# A nanobody against a DUF4873 domain

Our target is a DUF4873 domain-containing protein from an Acidimicrobiia bacterium, and the sequence may cover just one domain.

Target sequence: MSYQGYVRVIGEGGNILDVVEASLGAIDHPGHRWGGTMIVWSGGALDGKTMMVDLEVPGSFRAPALILPGPVSGKQRQVSVLGSGDSPFGS

Starting nanobody: QVQLVESGGGLVQAGDSLTLSCAASGRTFGVGNMGWFRQHPGKEREFVASITTSDGETYYADSVKGRFTISRDDVKNMVYLQMNSLKPEDTAVYYCAAWRLLSPSNPGNLKFYWGQGTQVTVSS

The two are predicted to dock like this:
């Protein structure tokens, strides 16, 4: 019930905004059953963004998620993922 | 072991200001994210604002940008939400939250810590 690997981050209009390394699984949130983190490059399309996106795990459906910026370490930012609906990597 | 206690909620009129406070115990300021979520009647909790511990950068939901300001006091282990120009649609239970990745060996596991909530009611 977890996924570690690359995901496509899909924005408004179906555009691929980025392909990033993610760690996804079950989370303890009353409105979001799955989520985790993504690692993004400083200055990239997702850096500093709070937005709804779709995440595409390879071989699975696109799943909606809210992304929230997190701590910076060097040239990378940790981004929190709060998924909606069914998890795209199992339940 | 993180405990969060909110205060400062109440009944106000549209256009008023309120400051919510969140007292944290434990080591929440060193390693993660803190912020506020709110729950409107009959709806799920939604993101309001966050502040990161690494650089103190702040982030806001579009519905509150320009009206709400999140801040922190690391000495007192406090997080604040200054709410200006309040509207009836801001009526909700406001929850202080802290979240971080629990462990490198448990991928995808964001741990959320929640306060008990404080009611904000904005009458027209």
């Amino acid at each position: 019930m977890s996924y570690q690997g690359y995901v496509r981050v899909i924005g408004e209009g179906g555009n691929i905004l980025d392909v990033v390394e993610a760690s996804l699984g079950a989370i303890d949130h009353p409105g979001h059953r799955w989520g985790g983190t993504m690692i993004v490059w400083s200055g990239g399309a997702l850096d500093g963004k709070t937005m709804m996106v779709d995440l595409e795990v390879p071989g699975s459906f696109r799943a909606p998620a809210l992304i929230l910026p997190g701590p910076v370490s060097g040239k990378q930012r940790q981004v929190s993922v709060l998924g909606s609906g069914d998890s795209p990597f199992g339940s | 072991q993180v405990q969060l206690v909110e205060s400062g909620g109440g009944l106000v009129q549209a256009g008023d200001s309120l400051t919510l406070s969140c007292a944290a115990s434990g080591r929440t300021f060193g390693v993660g994210n803190m912020g506020w979520f709110r729950q409107h009647p009959g709806k799920e909790r939604e993101f309001v604002a966050s502040i990161t511990t690494s650089d103190g950068e702040t982030y806001y939901a579009d519905s509150v940008k320009g009206r709400f300001t999140i801040s922190r006091d690391d000495v007192k282990n406090m997080v604040y939400l200054q709410m200006n120009s309040l509207k009836p649609e801001d009526t909700a239970v406001y929850y202080c939250a802290a979240w971080r990745l629990l462990s490198p060996s448990n991928p995808g596991n964001l741990k959320f810590y929640w306060g008990q909530g404080t009611q904000v009611t904005v009458s027209s």

The site combines strands with neighbouring loops, including the target's stretch from Ile27 to Pro30 and its run from Leu68 to Val72. Numbering is sequential along each chain, with no antibody scheme.

Every structure and outcome here is computed, and nothing is measured. We compare each candidate with the best so far, the working design, which changes only when a mutation improves on it. Mutations are always in the binder.

## The CDR3 and CDR2 contacts

We begin with L110V. Leu110, in CDR3, rests against the target's Ile27 and Gly36. Computationally, this candidate binds far less favorably than the starting design. No reliable complex emerges, perhaps because valine is too short to fill the space.

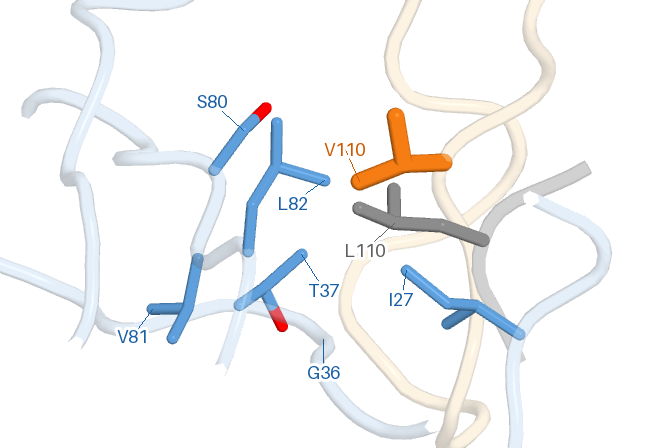
L110V near the target's Ile27 and Gly36, with the old side chain gray, the new one orange and target residues blue. Here and below, any dashes link polar atoms that lie close in one sampled model; the text counts only contacts that most of the models share.

Next comes Y59Q, in CDR2. Tyr59 lies on the target's Gly48 and Pro69 and hydrogen-bonds to its Arg77. The computed result is much weaker binding. The binder's placement becomes uncertain, suggesting that a flexible amide cannot replace the flat ring.

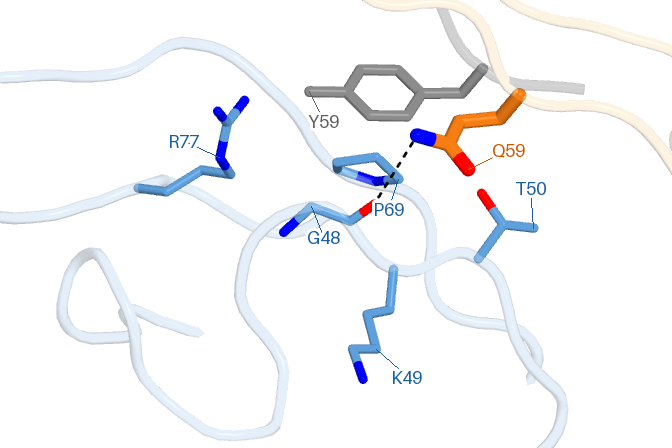
Y59Q beside the target's Gly48, Pro69 and Arg77.

W99L replaces a CDR3 tryptophan that hydrogen-bonds to the target's Ser80. With it, the nanobody becomes a far weaker binder in the model. There is no dependable structure to inspect, but leucine lacks both the broad ring and its NH donor.

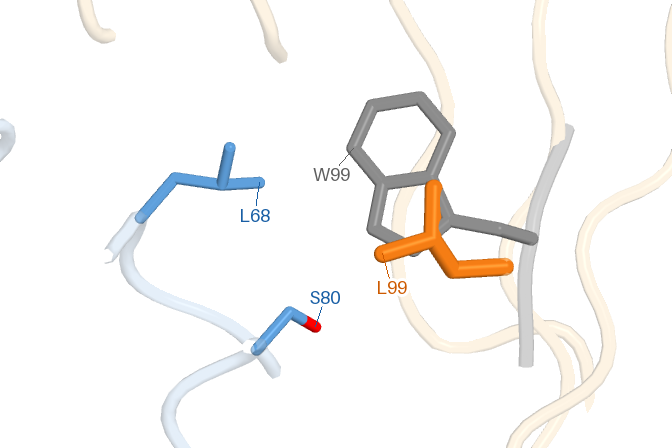
W99L with the target's Leu68 and Ser80.

L101P changes a CDR3 leucine with no consistent target contact. The predictions suggest that it helps binding, so it enters the working design. Pro101 meets the target's Gln78, while the binder's Pro107 gains packing on Ser23 and a backbone hydrogen bond to Thr37. Proline restricts the backbone and may hold the loop in a useful shape.

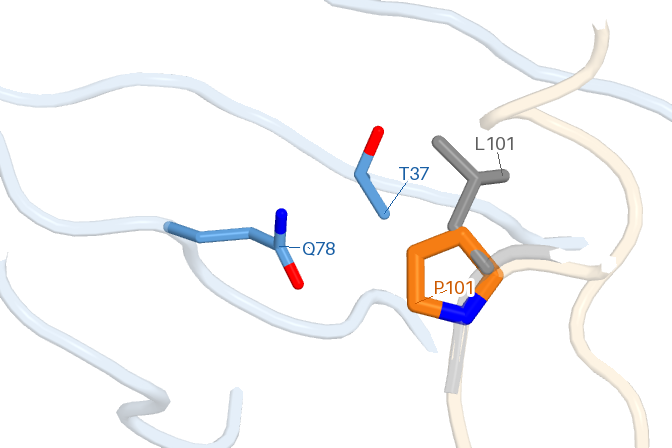
L101P near the target's Thr37 and Gln78.

F112G removes the CDR3 ring that touches the target's His29 and Leu82. The modelled complex is far less tight than the working design's. Its arrangement is unresolved, and glycine probably leaves a cavity while loosening the loop.

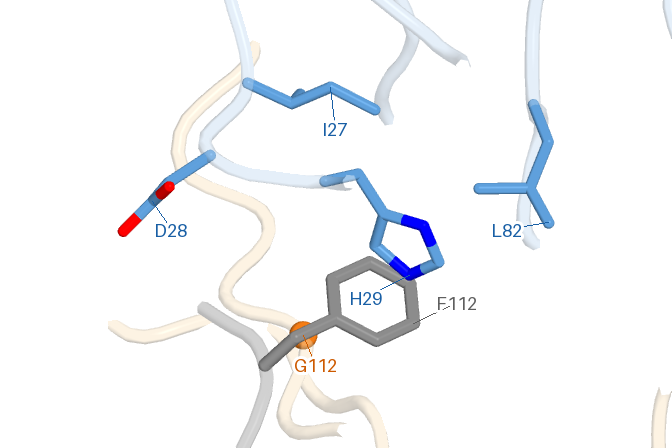
F112G with the target's His29 and Leu82.

L110Q puts an amide where leucine meets the target's Ile27 and Gly36. Computationally, this candidate compares very poorly with the working design. It finds no convincing fit, so length alone seems insufficient without leucine's shape and nonpolar tip.

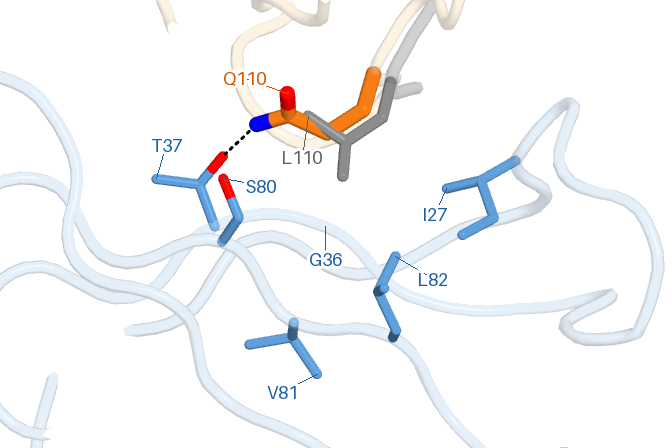
L110Q near the target's Ile27 and Gly36.

## Around the target's Pro69 and Pro71

Y59F removes the hydroxyl from the tyrosine that contacts the target's Gly48, Pro69 and Arg77. We compute tighter binding, and the mutation stays. The hydrogen bond disappears, but the ring keeps its packing, and the binder's Thr52 gains contact with the target's Pro71. Together with Y59Q, this points to the ring as the useful part.

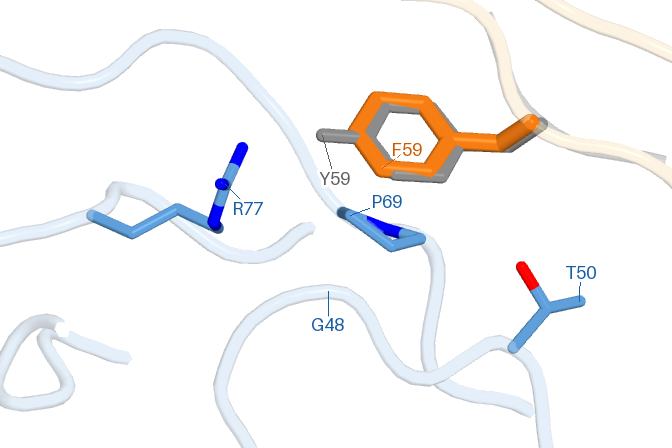
Y59F beside the target's Gly48, Pro69 and Arg77.

G32N adds a side chain to a CDR1 glycine that only grazes the target's Pro71. The nanobody becomes a weaker binder in the prediction. Asn32 packs on Pro71 and hydrogen-bonds to the target's Gln78, and the binder's Asn109 bonds to the backbone of Ala26. However, the binder's Thr52 loses Pro71, and its Pro107 loses the bond to Thr37. The new contacts may come at the expense of the surrounding fit.

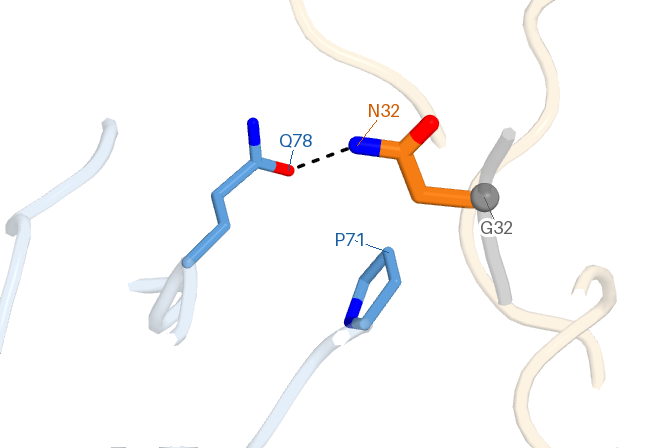
G32N with the target's Pro71 and Gln78.

## Aromatic positions in CDR3

F112L replaces the phenylalanine that now lies against the target's Asp28, His29 and Leu82. This appears to hurt predicted binding badly. The model cannot settle on a complex, which suggests that a hydrophobic side chain also needs the ring's size or flatness here.

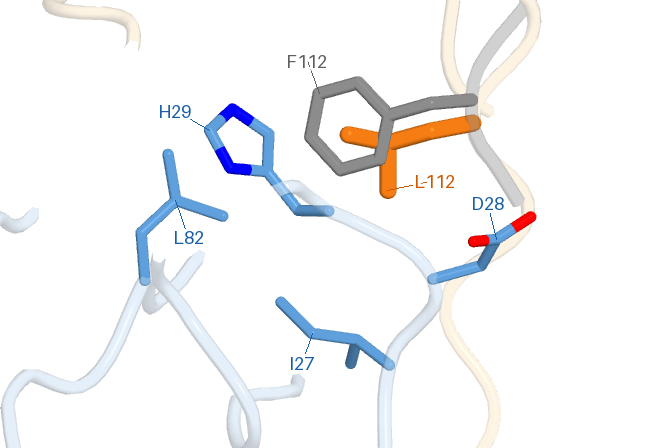
F112L with the target's Asp28, His29 and Leu82.

W99V shrinks the tryptophan, which at this point packs on the target's Leu68 as well as bonding to Ser80. The complex is predicted to be much less tight. We get no trustworthy placement, and valine, like leucine, presumably offers too little surface and no donor.

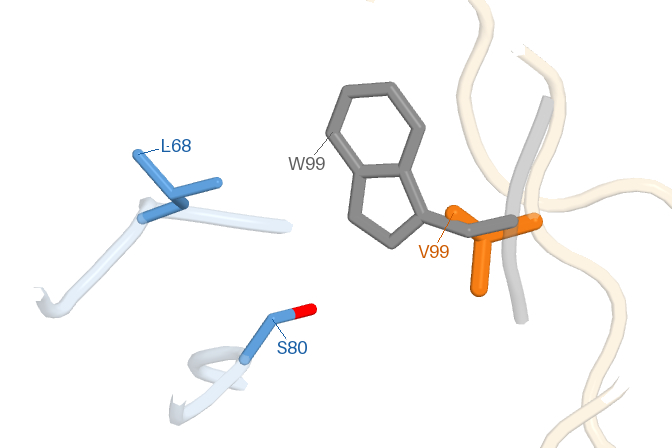
W99V, laid onto the earlier design's pose, with the target's Leu68 and Ser80.

## CDR2 and neighbouring CDR1

F59T replaces the ring lying on the target's Gly48 and Pro69. Computationally, the candidate binds less favorably than the working design. Thr59 touches Pro69 and hydrogen-bonds to the target's Thr50, and the binder's Phe37, Phe47 and Ser54 gain contacts. But Gly48 is left behind, and the losses include the salt bridge from the binder's Glu57 to Arg77. A small polar residue seems to let the interface shift into a poorer fit.

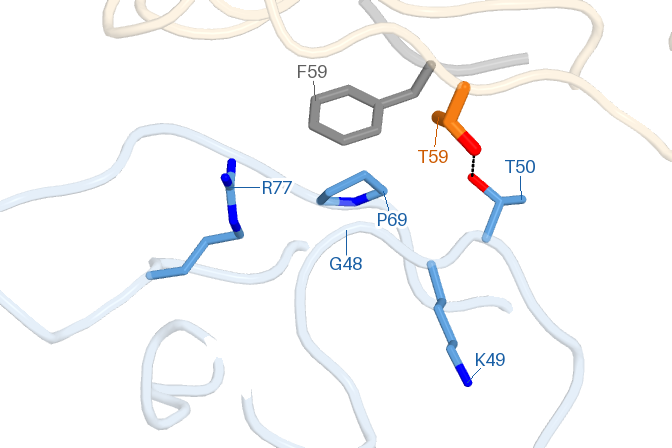
F59T near the target's Gly48, Thr50 and Pro69.

T52W enlarges a CDR2 threonine that sits against the target's Gly70 and Pro71. The calculation gives much weaker binding. No clear docking arrangement survives, probably because tryptophan has no room so close to the target's backbone.

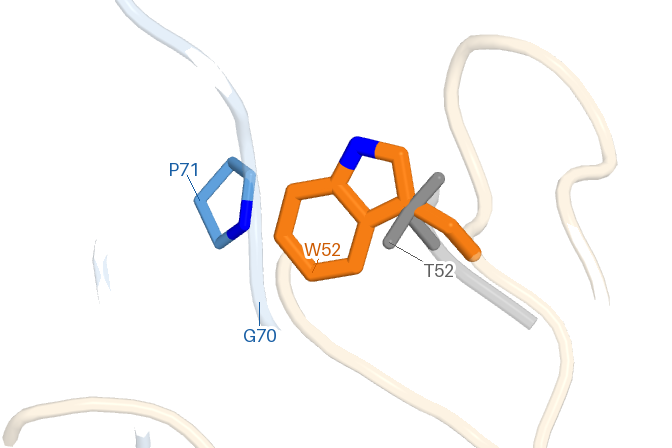
T52W against the target's Gly70 and Pro71.

N33D puts a charge on a CDR1 residue that brushes the target's Pro69, Gly70, Pro71 and Ser80. The nanobody becomes a far weaker binder in the model. Asp33 still skims the first three, the binder's Leu110 loses contact with Ser80, and its Asn109 gains a bond to Ala26. These small changes hardly explain the size of the drop, though sheltering a charge without a partner could be costly.

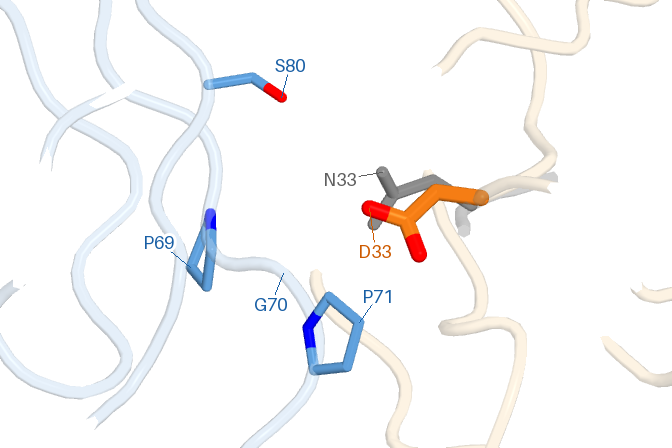
N33D beside the target's Pro69, Gly70, Pro71 and Ser80.

## The CDR3 loop and the target's Arg77

P101L restores the original leucine where proline touches the target's Gln78. The prediction is that this hurts binding. Leu101 reaches the target's Thr37, but the binder's Pro107 loses Ser23 and Thr37, and its Leu110 loses Ile27. This supports the idea that proline organizes the loop.

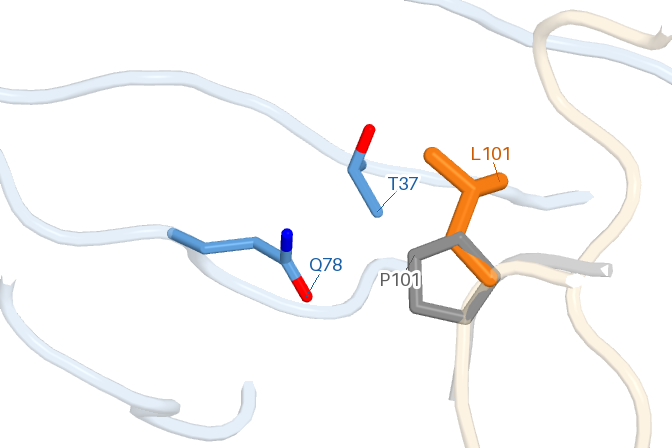
P101L near the target's Thr37 and Gln78.

L110T shortens the leucine packed against the target's Ile27, Gly36 and Ser80. The modelled complex is far less tight than the working design's. Threonine makes only glancing contacts, and the binder's Pro107 trades Ser23 and Thr37 for the target's Gln4. Taken with valine and glutamine, this suggests that the spot needs both reach and nonpolar character.

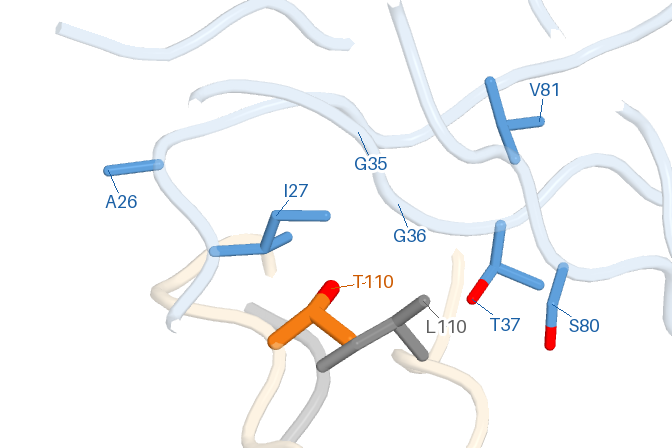
L110T near the target's Ile27, Gly36 and Ser80.

E57D shortens the CDR2 glutamate that forms a salt bridge with the target's Arg77. Computationally, the candidate binds comparably to the working design, so we keep glutamate. Aspartate makes the same bridge, and the flexible arginine can presumably accommodate either length.

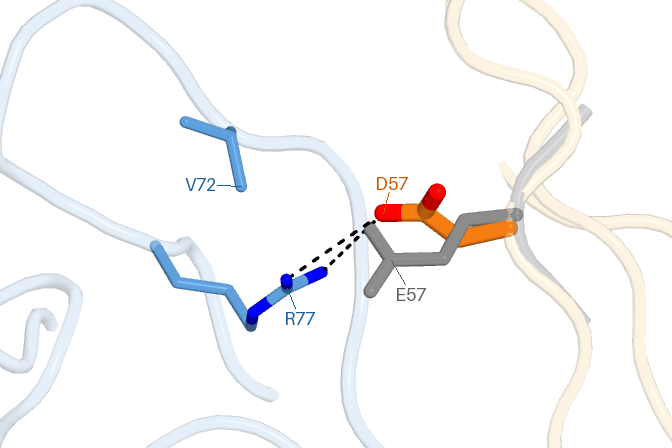
E57D with the target's Val72 and Arg77.

W99Q offers an amide in place of the tryptophan touching the target's Leu68 and Ser80. We compute much weaker binding. The complex is again poorly defined. Glutamine can donate a hydrogen bond, so a donor without the large ring appears to be insufficient.

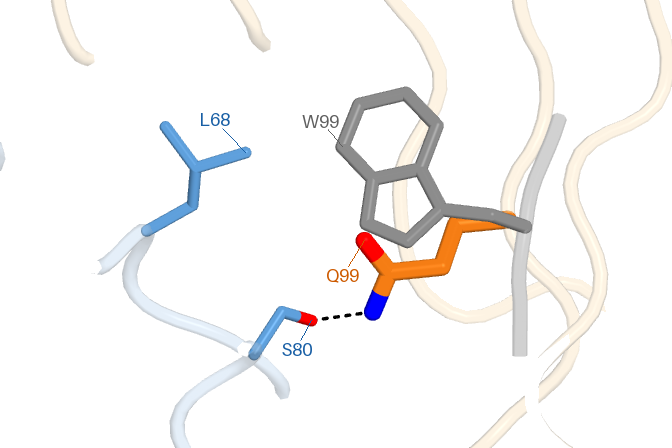
W99Q with the target's Leu68 and Ser80.

## Loop residues near the target's backbone

G108L adds bulk to a CDR3 glycine that lightly touches the target from Ser23 to Ile27 and from Gly35 to Thr37. The nanobody becomes a tighter binder in the prediction, and we carry the mutation forward. Leu108 packs on the target's Ala26, Ile27 and Asp28. The binder's Asn109 gains hydrogen bonds to Ser23, and its Pro101 reaches Thr37, although Pro107 gives up Ser23 and Thr37 and Leu110 leaves Ser80. The loop seems to reseat itself, exchanging loose proximity for close packing.

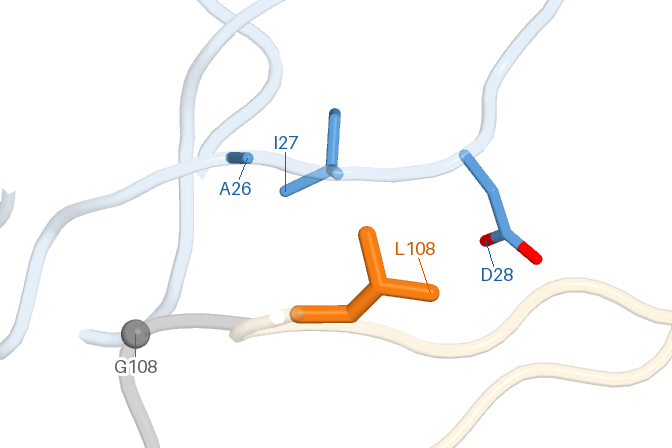
G108L with the target's Ala26, Ile27 and Asp28, showing the old binder laid onto the new pose.

N33Q lengthens the asparagine that skims the target's Pro69 to Pro71 and Ser80. This seems not to matter for predicted binding, so asparagine stays. Gln33 packs on Gly70 and hydrogen-bonds to Ser80 and the backbone of Pro69. Those bonds may only repay the cost of displacing water and ordering a longer side chain.

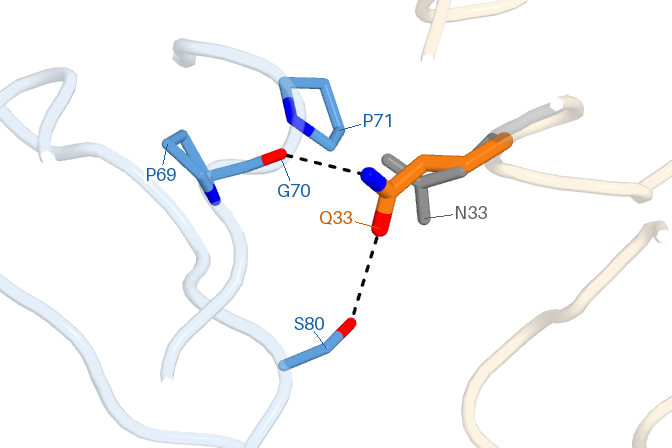
N33Q beside the target's Pro69, Gly70 and Ser80.

## What this target wants

The best design overall carries L101P, Y59F and G108L. It is predicted to bind far better than the start, with a confidently modelled interface.

Final nanobody: QVQLVESGGGLVQAGDSLTLSCAASGRTFGVGNMGWFRQHPGKEREFVASITTSDGETFYADSVKGRFTISRDDVKNMVYLQMNSLKPEDTAVYYCAAWRPLSPSNPLNLKFYWGQGTQVTVSS

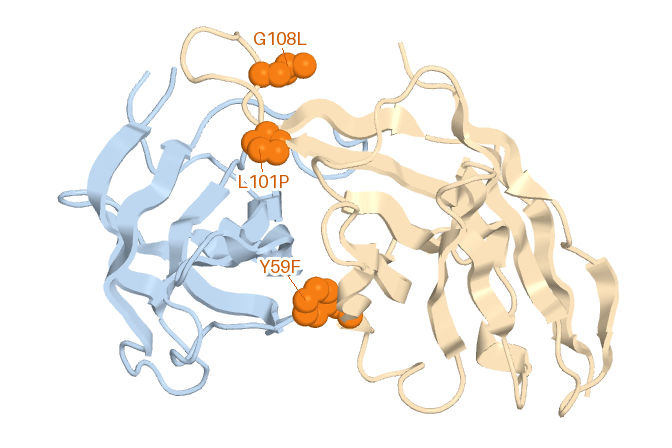
The whole final complex, with the target pale blue, the binder pale orange and the side chains that differ from the start as orange spheres.

The predictions favor large, well-fitted side chains in the binder's CDR3: Trp99 against the target's Leu68 and Ser80, Leu110 against Ile27 and Gly36, and Phe112 against Asp28, His29 and Leu82. They also favor proline at 101, probably for loop shape, and leucine at 108 to cover the target's Ala26 to Asp28.

In CDR2, they favor phenylalanine at 59 over the target's Gly48 and Pro69, and a small residue such as threonine at 52. Either acid serves at 57, opposite Arg77. In CDR1, glycine is preferred to asparagine at 32, and either neutral amide suits 33. The binder's Phe37, Arg45, Phe47, Asn109, Lys111 and Trp114 also contact the target, but their alternatives are untested.

The models argue against smaller or polar replacements at 99, 110 and 112, losing the ring at 59, great bulk at 52 and a negative charge at 33. Against this target, they reward close packing more consistently than added hydrogen bonds.